Researcher: The target is a STAS domain-containing protein, possibly a single domain of it, and the binder is a nanobody, numbered sequentially along its chain.

Target: MLKISIASQSREKTVLKIEGWVSDSGVAVLERELVNHLQQAKQLLLDFTGVMAVDADGIDLLRRNRKQLQLRAGSAFIRALLSMNGLQPEN

Starting nanobody: EVQLVESGGGLVQPGGSLRLSCVGSGRSISIYTMGWYRQAPGQEPEFLARITSGGSISYADSVKGRFTISRDLAKSTVYLQMDYLKPEDTAVYYCNAERKKTGFFAWGQGTQVTVSS

Computed backbone of the complex, before any changes:
């Protein structure tokens, strides 16, 4: 299950807290949220502290949007995984 | 897919032993390649051991002969037996599950192992 909540909002950047599994149907949910929030903000920071899993579709979604996303890694594994897939997480 | 929780970490003297456990819930671990990694502060994660869904086991050279991976499918649990522990083994230890068909990759929250006199 995937949960997405707004941690902060501003006209320049919105921070979304992501919890659970960025895999299977959760990828579609995340995509809809990214599209919605990018209508109102120039950049999104995705806080992956609560993410416990990803799959190939989840990684592809992040790569397609990497110019508009900043990623906060939640664990050593997610930071390493994101880096191996050409994403540069903050922290 | 599977959710993972590690346990069994702690403080141990050099030369001591620990057994880490990683319980998988939500789905049987039998379909996944299960593994162990560790990360010390300021370092990249280091692969330690892996057991495939078919039961094939591999180890990093740094721990071969000292660490043993095993699993109990009935309990949906994978273990890491760590013997002859050294101060350089101090790290947070992570269990992971992978499924190549879907690129699925999951991990637990980690368990701290500290080897100090």
């Amino acid at each position: 299950m995937l949960k997405i909540s707004i941690a902060s909002q501003s006209r320049e950047k919105t921070v979304l807290k992501i919890e659970g599994w960025v895999s299977d149907s959760g990828v579609a949910v995340l995509e809809r949220e990214l599209v919605n929030h990018l209508q109102q903000a120039k950049q999104l920071l995705l806080d992956f502290t609560g993410v416990m899993a990803v799959d190939a579709d989840g990684i592809d979604l992040l790569r397609r949007n990497r110019k508009q996303l900043q990623l906060r890694a939640g664990s050593a594994f997610i930071r390493a995984l994101l880096s191996m897939n050409g994403l540069q997480p903050e922290n | 897919e599977v959710q993972l929780v590690e346990s069994g970490g702690g403080l141990v003297q050099p030369g001591g032993s620990l057994r880490l456990s990683c319980v998988g819930s939500g789905r049987s671990i039998s379909i996944y390649t299960m593994g162990w990694y560790r990360q010390a502060p300021g370092q990249e994660p280091e692969f330690l051991a892996r057991i495939t869904s078919g039961g094939s086991i591999s180890y990093a050279d740094s721990v071969k002969g000292r660490f043993t991976i095993s699993r109990d499918l009935a309990k949906s649990t994978v273990y890491l037996q760590m013997d002859y522990l050294k101060p350089e083994d101090t790290a947070v230890y992570y269990c992971n599950a992978e499924r190549k068909k879907t690129g699925f990759f999951a991990w637990g929250q980690g368990t701290q192992v500290t080897v100090s006199s």

Where is the site?

Modeller: It spans the target's loop residues Trp21, Ser23 and Val51 to Asp55, and helical residues including Ala56, Ala76, Phe77, Ile78 and Leu81. The nanobody's CDR3 pairs backbone to backbone with the target's Val54 and Ala56, while its framework, notably Trp107, covers the hydrophobic patch around Phe77. All structures and binding changes here are computed from modelled interfaces, not measured.

Researcher: What does Gly103 to Ser do in the nanobody's CDR3?

Modeller: It is predicted to impair binding sharply. Gly103 only grazes the target's Val54, Asp55 and Ala56, and serine leaves no reliable pose. Glycine may allow a backbone shape that serine disfavors, but the contacts don't establish that.

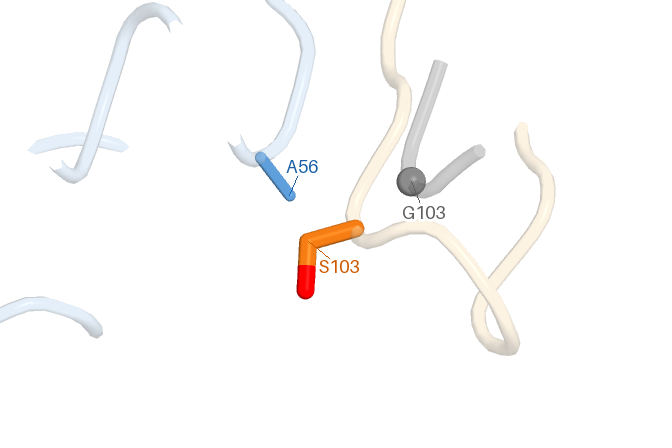
Gly103 to Ser beside the target's Ala56, with the old side chain gray, the new one orange and target residues blue. Only one of the repeated predictions is pictured each time, with dashes for its possible hydrogen bonds; some don't hold up in repeat predictions, and the text doesn't count them.

Researcher: And Glu98 to Phe with Phe104 to Met, both in CDR3?

Modeller: The pair is predicted to impair binding severely. Glu98 has no stable contact, whereas Phe104 rests against the target's Ser23, Ala53 and Asp55. The design has no dependable placement, and either substitution could be responsible.

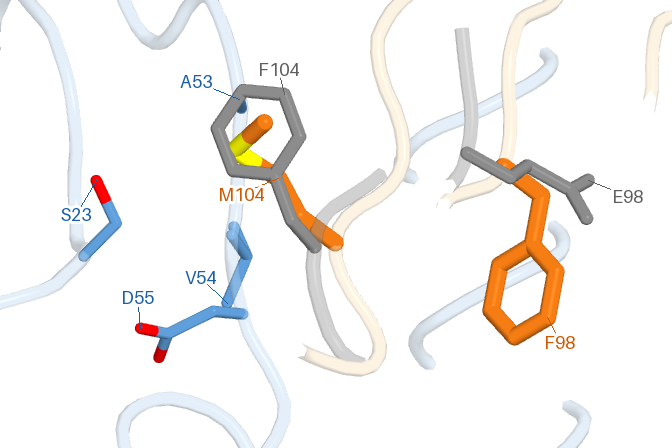
Phe104 to Met and Glu98 to Phe, with the target's Ser23, Ala53, Val54 and Asp55.

Researcher: What about Phe104 to Ser alone?

Modeller: That too is predicted to impair binding greatly. The pose becomes uncertain, plausibly because a small polar side chain cannot cover the target surface that the ring occupies.

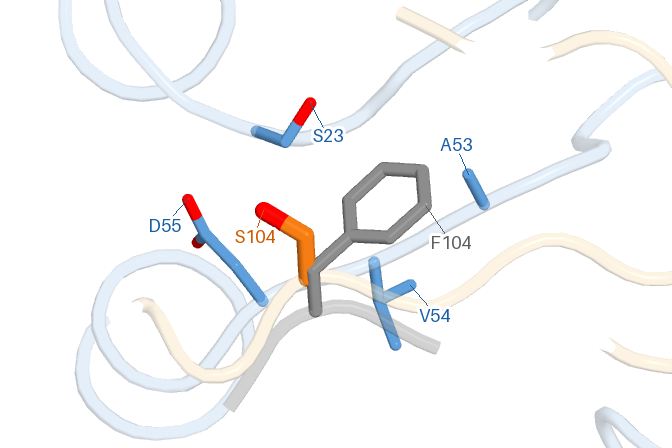
Phe104 to Ser, laid onto the earlier pose, near the target's Ser23, Ala53, Val54 and Asp55.

Researcher: How does Phe104 to Leu fare?

Modeller: It is predicted to improve binding, and this design becomes the incumbent. Leucine keeps only the packing against the target's Asp55, but the surroundings adjust. The nanobody's Val2 gains a backbone hydrogen bond to the target's Trp21, and its Gln39 now packs against Phe77 and hydrogen-bonds to that residue's backbone. Framework contacts from Tyr37 to Phe77 and Pro45 to Ala76 disappear. A smaller, still hydrophobic side chain may let the whole nanobody sit better.

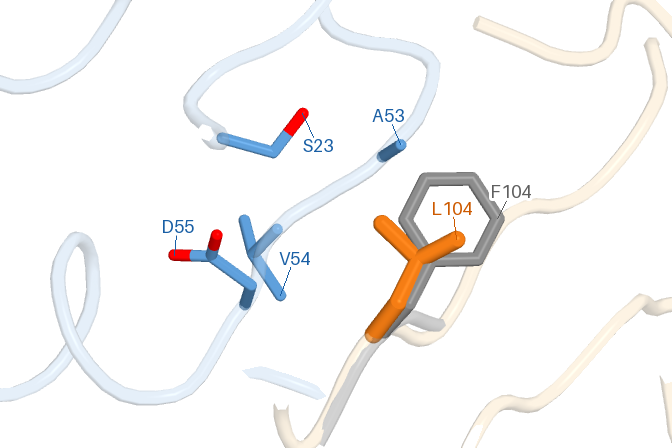
Phe104 to Leu, with the target's Ser23, Ala53, Val54 and Asp55.

Researcher: What of Ile57 to Thr in CDR2, together with Gly103 to Arg?

Modeller: Together they are predicted to improve binding, so both join Leu104 in the incumbent. Position 57 makes no lasting contact either way, while Arg103 packs against the target's Ala56, which glycine only brushes. The nanobody's Val2 and Leu104 now pack on the target's Trp21 as Gln3 leaves it. Its Glu1 hydrogen-bonds to the backbone of the target's Met1, and its Gln39 stops packing on Phe77. Arginine's long aliphatic stem could suit alanine's small nonpolar surface, but neither substitution can take sole credit.

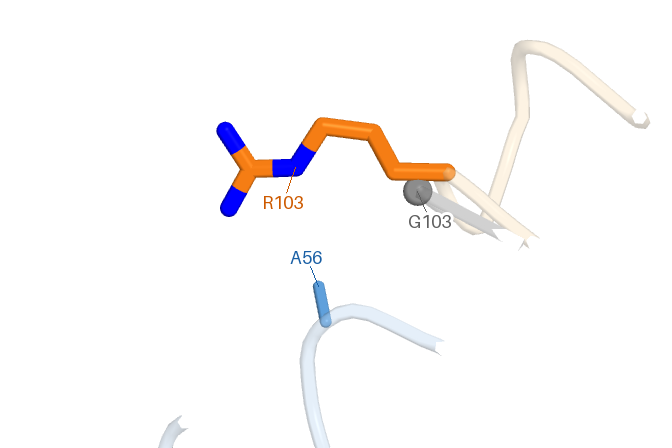
Gly103 to Arg next to the target's Ala56.

Researcher: Does Ser30 to Asn in CDR1 matter?

Modeller: It is predicted to impair binding, so Ser30 stays. Neither residue holds on to the target, and the only contact change is renewed packing of the nanobody's Gln39 on the target's Phe77. That does not explain the decline.

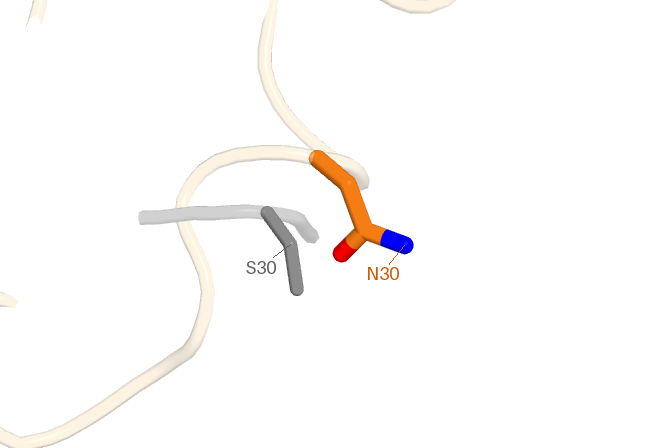
Ser30 to Asn, with no target residue near enough to draw.

Researcher: Take Tyr32 to Trp in CDR1, plus Phe105 to Trp in CDR3.

Modeller: This combination is predicted to impair binding heavily. Trp32 packs against the target's Trp21, which tyrosine hardly reaches. Trp105 keeps the backbone hydrogen bond with the target's Val54 but loses phenylalanine's packing on Phe77 and Leu81, while the nanobody's Tyr37 returns to Phe77. The larger ring may fit that patch poorly, though the two effects cannot be separated.

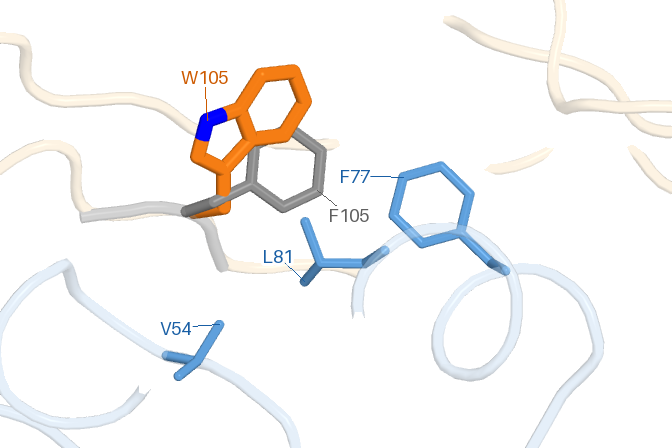
Phe105 to Trp, with the target's Val54, Phe77 and Leu81.

Researcher: And Arg103 to Val?

Modeller: Valine is predicted to impair binding drastically. Arginine lies against the target's Ala56, whereas this design finds no credible pose. Branching so close to the backbone may strain the loop, and hydrophobicity alone seems insufficient here.

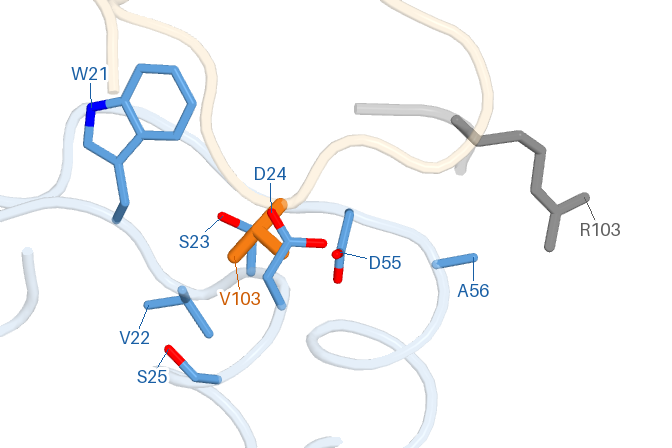
Arg103 to Val, laid onto the earlier pose, with the target's Trp21 to Ser25, Asp55 and Ala56.

Researcher: What happens with Thr102 to Asn and Phe105 to Ile in CDR3?

Modeller: They are predicted to impair binding by a wide margin. Both positions keep their backbone hydrogen bonds, to the target's Ala56 and Val54 respectively. Ile105 still touches Leu81 but no longer Phe77, and the nanobody's Val2, Leu104 and Ala106 all come away from the target's Trp21. Whichever substitution is responsible, backbone pairing apparently cannot make up for lost packing.

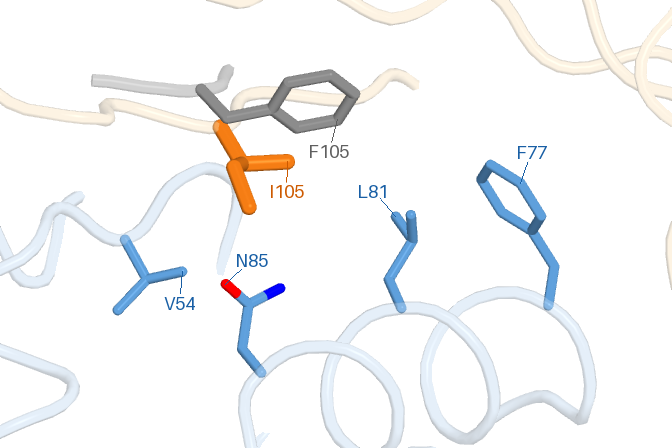
Phe105 to Ile, with the target's Val54, Phe77, Leu81 and Asn85.

Researcher: How about Ile31 to Tyr in CDR1?

Modeller: It is predicted to improve binding, and Tyr31 enters the incumbent. Neither side chain makes a persistent target contact. Elsewhere, the nanobody's Gln39 regains packing on the target's Phe77, and its Trp107 adds a hydrogen bond to the backbone of Val51. The benefit is presumably indirect, perhaps through how the loops sit.

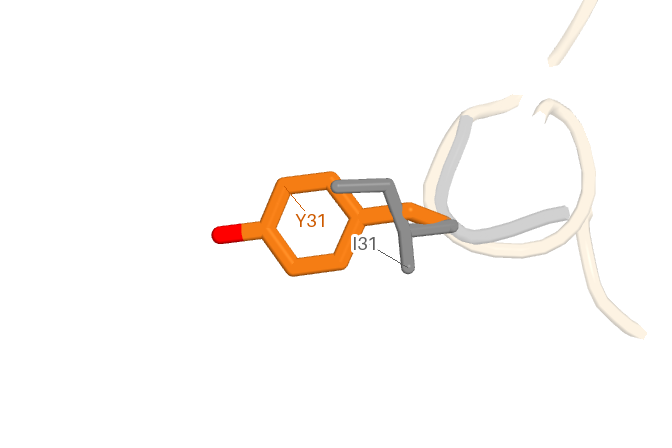
Ile31 to Tyr, with no target residue close enough to show.

Researcher: What about Arg103 to Tyr with Leu104 to Gln?

Modeller: That pairing is predicted to impair binding severely. The original residues pack against the target's Ala56, Trp21 and Asp55, and their replacements yield no trustworthy pose. A rigid ring at 103 or a polar amide at 104 could each disturb that fit.

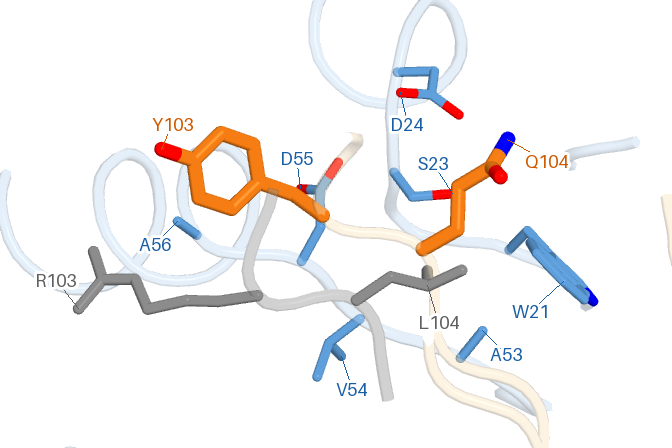
Arg103 to Tyr and Leu104 to Gln, laid onto the earlier pose, near the target's Trp21, Asp55 and Ala56.

Researcher: And Tyr32 to Ala?

Modeller: This is predicted to impair binding greatly. The tyrosine's light touch on the target's Trp21 vanishes. The nanobody's Gln39 also loses a hydrogen bond to the backbone of the target's Ala76, while its Tyr37 meets Phe77. So large an effect from so faint a contact suggests that Tyr32 helps support the binding loops.

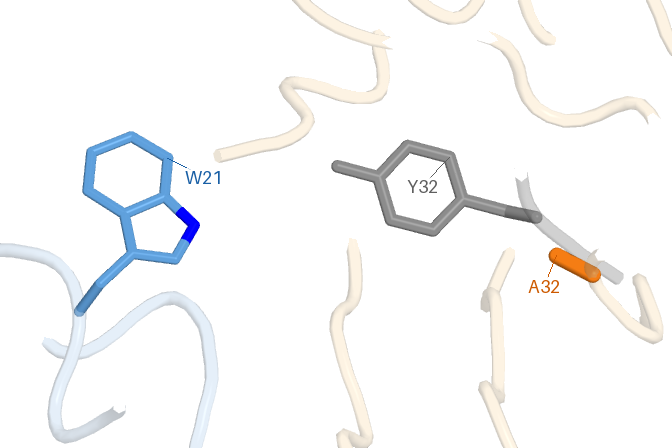
Tyr32 to Ala beside the target's Trp21.

Researcher: Consider Leu104 to Val with Phe105 to Trp.

Modeller: These are predicted to impair binding sharply. Leu104 and Phe105 together reach from the target's Trp21 and Asp55 to Phe77 and Leu81, and without them no convincing pose emerges. Shortening one side chain while enlarging its neighbor may spoil the fit, but the blame cannot be divided.

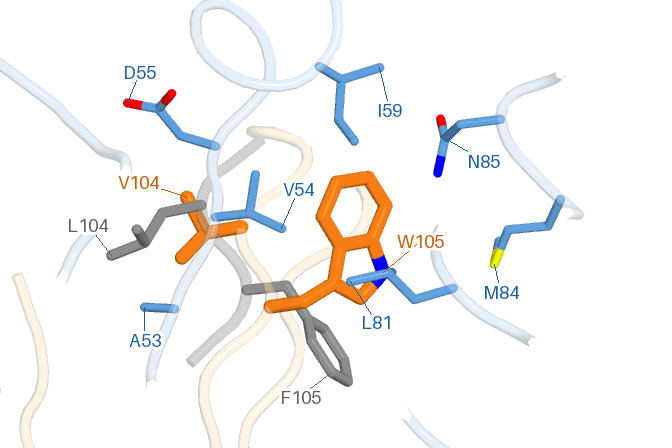
Leu104 to Val and Phe105 to Trp, near the target's Ala53, Val54, Asp55 and Leu81.

Researcher: And Leu104 to Ile with Phe105 to Leu?

Modeller: Again, the design is predicted to impair binding heavily. The same contacts are at stake, and the placement becomes unreliable. Both replacements are hydrophobic, which suggests that shape matters at one or both positions.

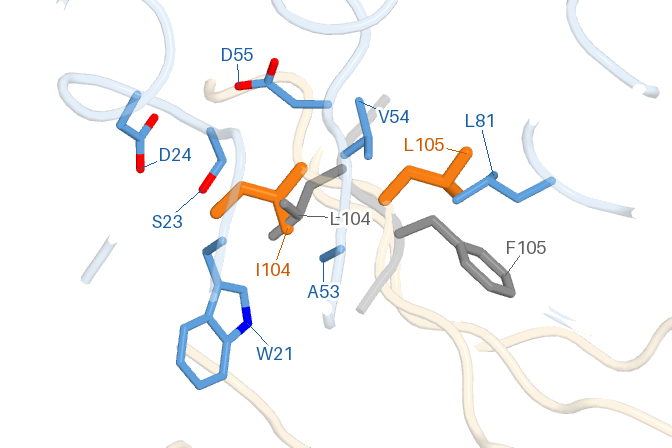
Leu104 to Ile and Phe105 to Leu, near the target's Trp21, Val54, Asp55 and Leu81.

Researcher: What does Phe105 to Leu do by itself?

Modeller: Even alone, it is predicted to impair binding greatly. Leucine preserves the backbone bond with the target's Val54 and the packing on Leu81, but misses Phe77. New contacts from the nanobody's Tyr37 to Phe77 and its Val2 to the target's Trp21 do not compensate. Phenylalanine seems to have the reach and flat shape to bridge Phe77 and Leu81.

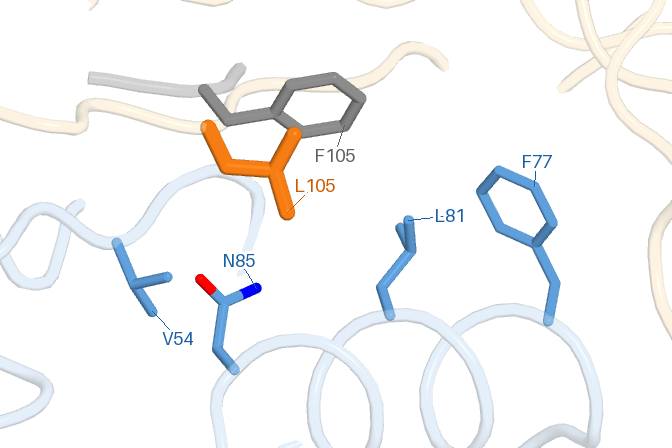
Phe105 to Leu, with the target's Val54, Phe77, Leu81 and Asn85.

Researcher: What about Leu104 to Phe, restoring the starting residue?

Modeller: The reversal is predicted to impair binding sharply. The ring keeps contact with the target's Asp55 but trades Trp21 for Ala53. The nanobody's Glu1 and Val2 stop packing on Trp21, and its Gln39 loses the hydrogen bond to Ala76. Its Gln3 and Tyr37 resume their starting contacts, and Glu1 gains a backbone hydrogen bond to the target's Asp24. This supports the idea that leucine allows better overall seating.

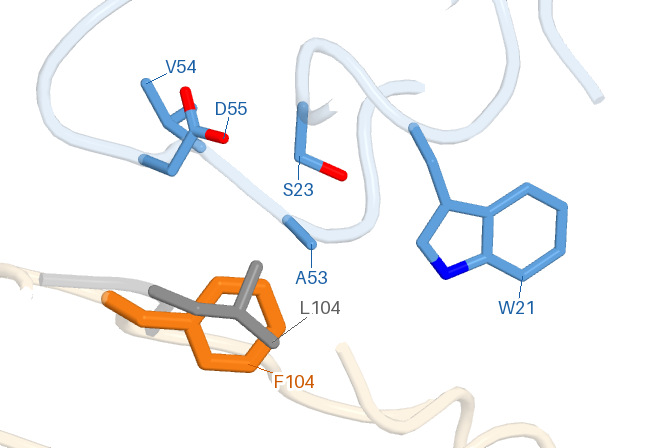
Leu104 to Phe, with the target's Trp21, Ser23, Ala53, Val54 and Asp55.

Researcher: And Arg103 to Phe?

Modeller: It is predicted to impair binding drastically. Arginine's contact with the target's Ala56 gives way to an unresolved pose. Since serine and valine also fare badly, size alone is no explanation. The flexibility of glycine's backbone or arginine's side chain may be what this position needs.

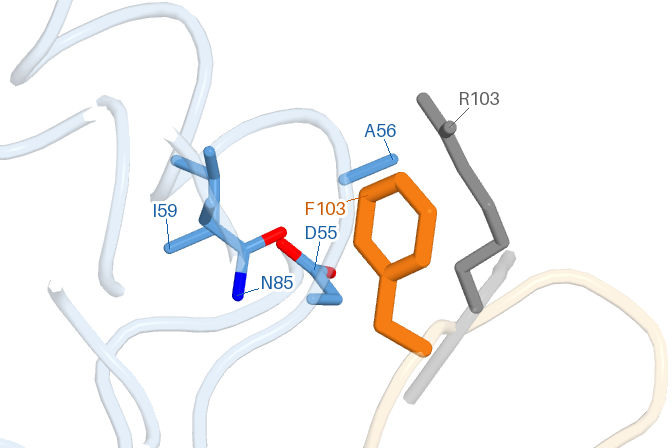
Arg103 to Phe, laid onto the earlier pose, with the target's Asp55, Ala56, Ile59 and Asn85.

Researcher: Which design is best overall?

Modeller: The incumbent carrying Ile31 to Tyr, Ile57 to Thr, Gly103 to Arg and Phe104 to Leu. It is predicted to bind far better than the start, with a confidently modelled interface.

Final nanobody: EVQLVESGGGLVQPGGSLRLSCVGSGRSISYYTMGWYRQAPGQEPEFLARITSGGSTSYADSVKGRFTISRDLAKSTVYLQMDYLKPEDTAVYYCNAERKKTRLFAWGQGTQVTVSS

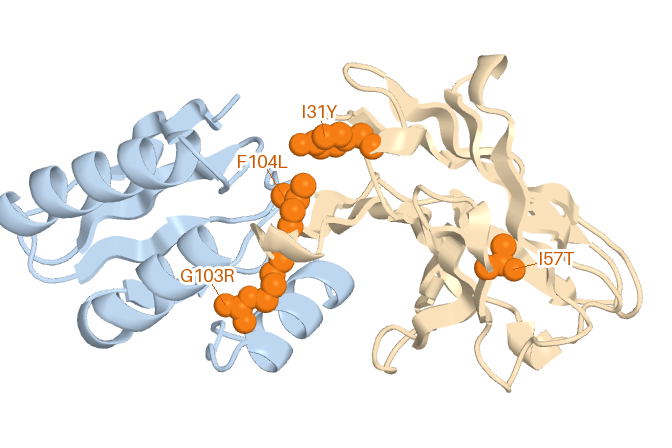
The final complex, with the target pale blue, the nanobody pale orange and side chains differing from the start as orange spheres.

Researcher: So what does this target want from a binder?

Modeller: The predictions favor backbone pairing supported by closely fitted side chains. The nanobody's Thr102, Phe105 and Trp107 pair with the target's Ala56, Val54 and Met52. Position 105 favors phenylalanine, spanning the target's Phe77 and Leu81. Position 104 favors leucine, against Trp21 and Asp55. At 103, flexible arginine against Ala56 is favored, though it arrives together with Thr57.

The framework carries much of the rest, although its residues are never varied here. Trp107 covers the target's hydrophobic patch, Gln39 hydrogen-bonds to the backbone of Ala76 and Phe77, Pro45 and Tyr94 pack on Phe77, and Glu1 and Val2 meet Trp21. In CDR1, the predictions favor Ser30, Tyr31 and Tyr32 despite little direct contact.

They argue against serine, valine or phenylalanine at 103, serine or phenylalanine at 104, leucine at 105 and alanine at 32. Above all, they disfavor losing the aromatic contact between the nanobody's Phe105 and the target's Phe77, even when the backbone hydrogen bonds survive.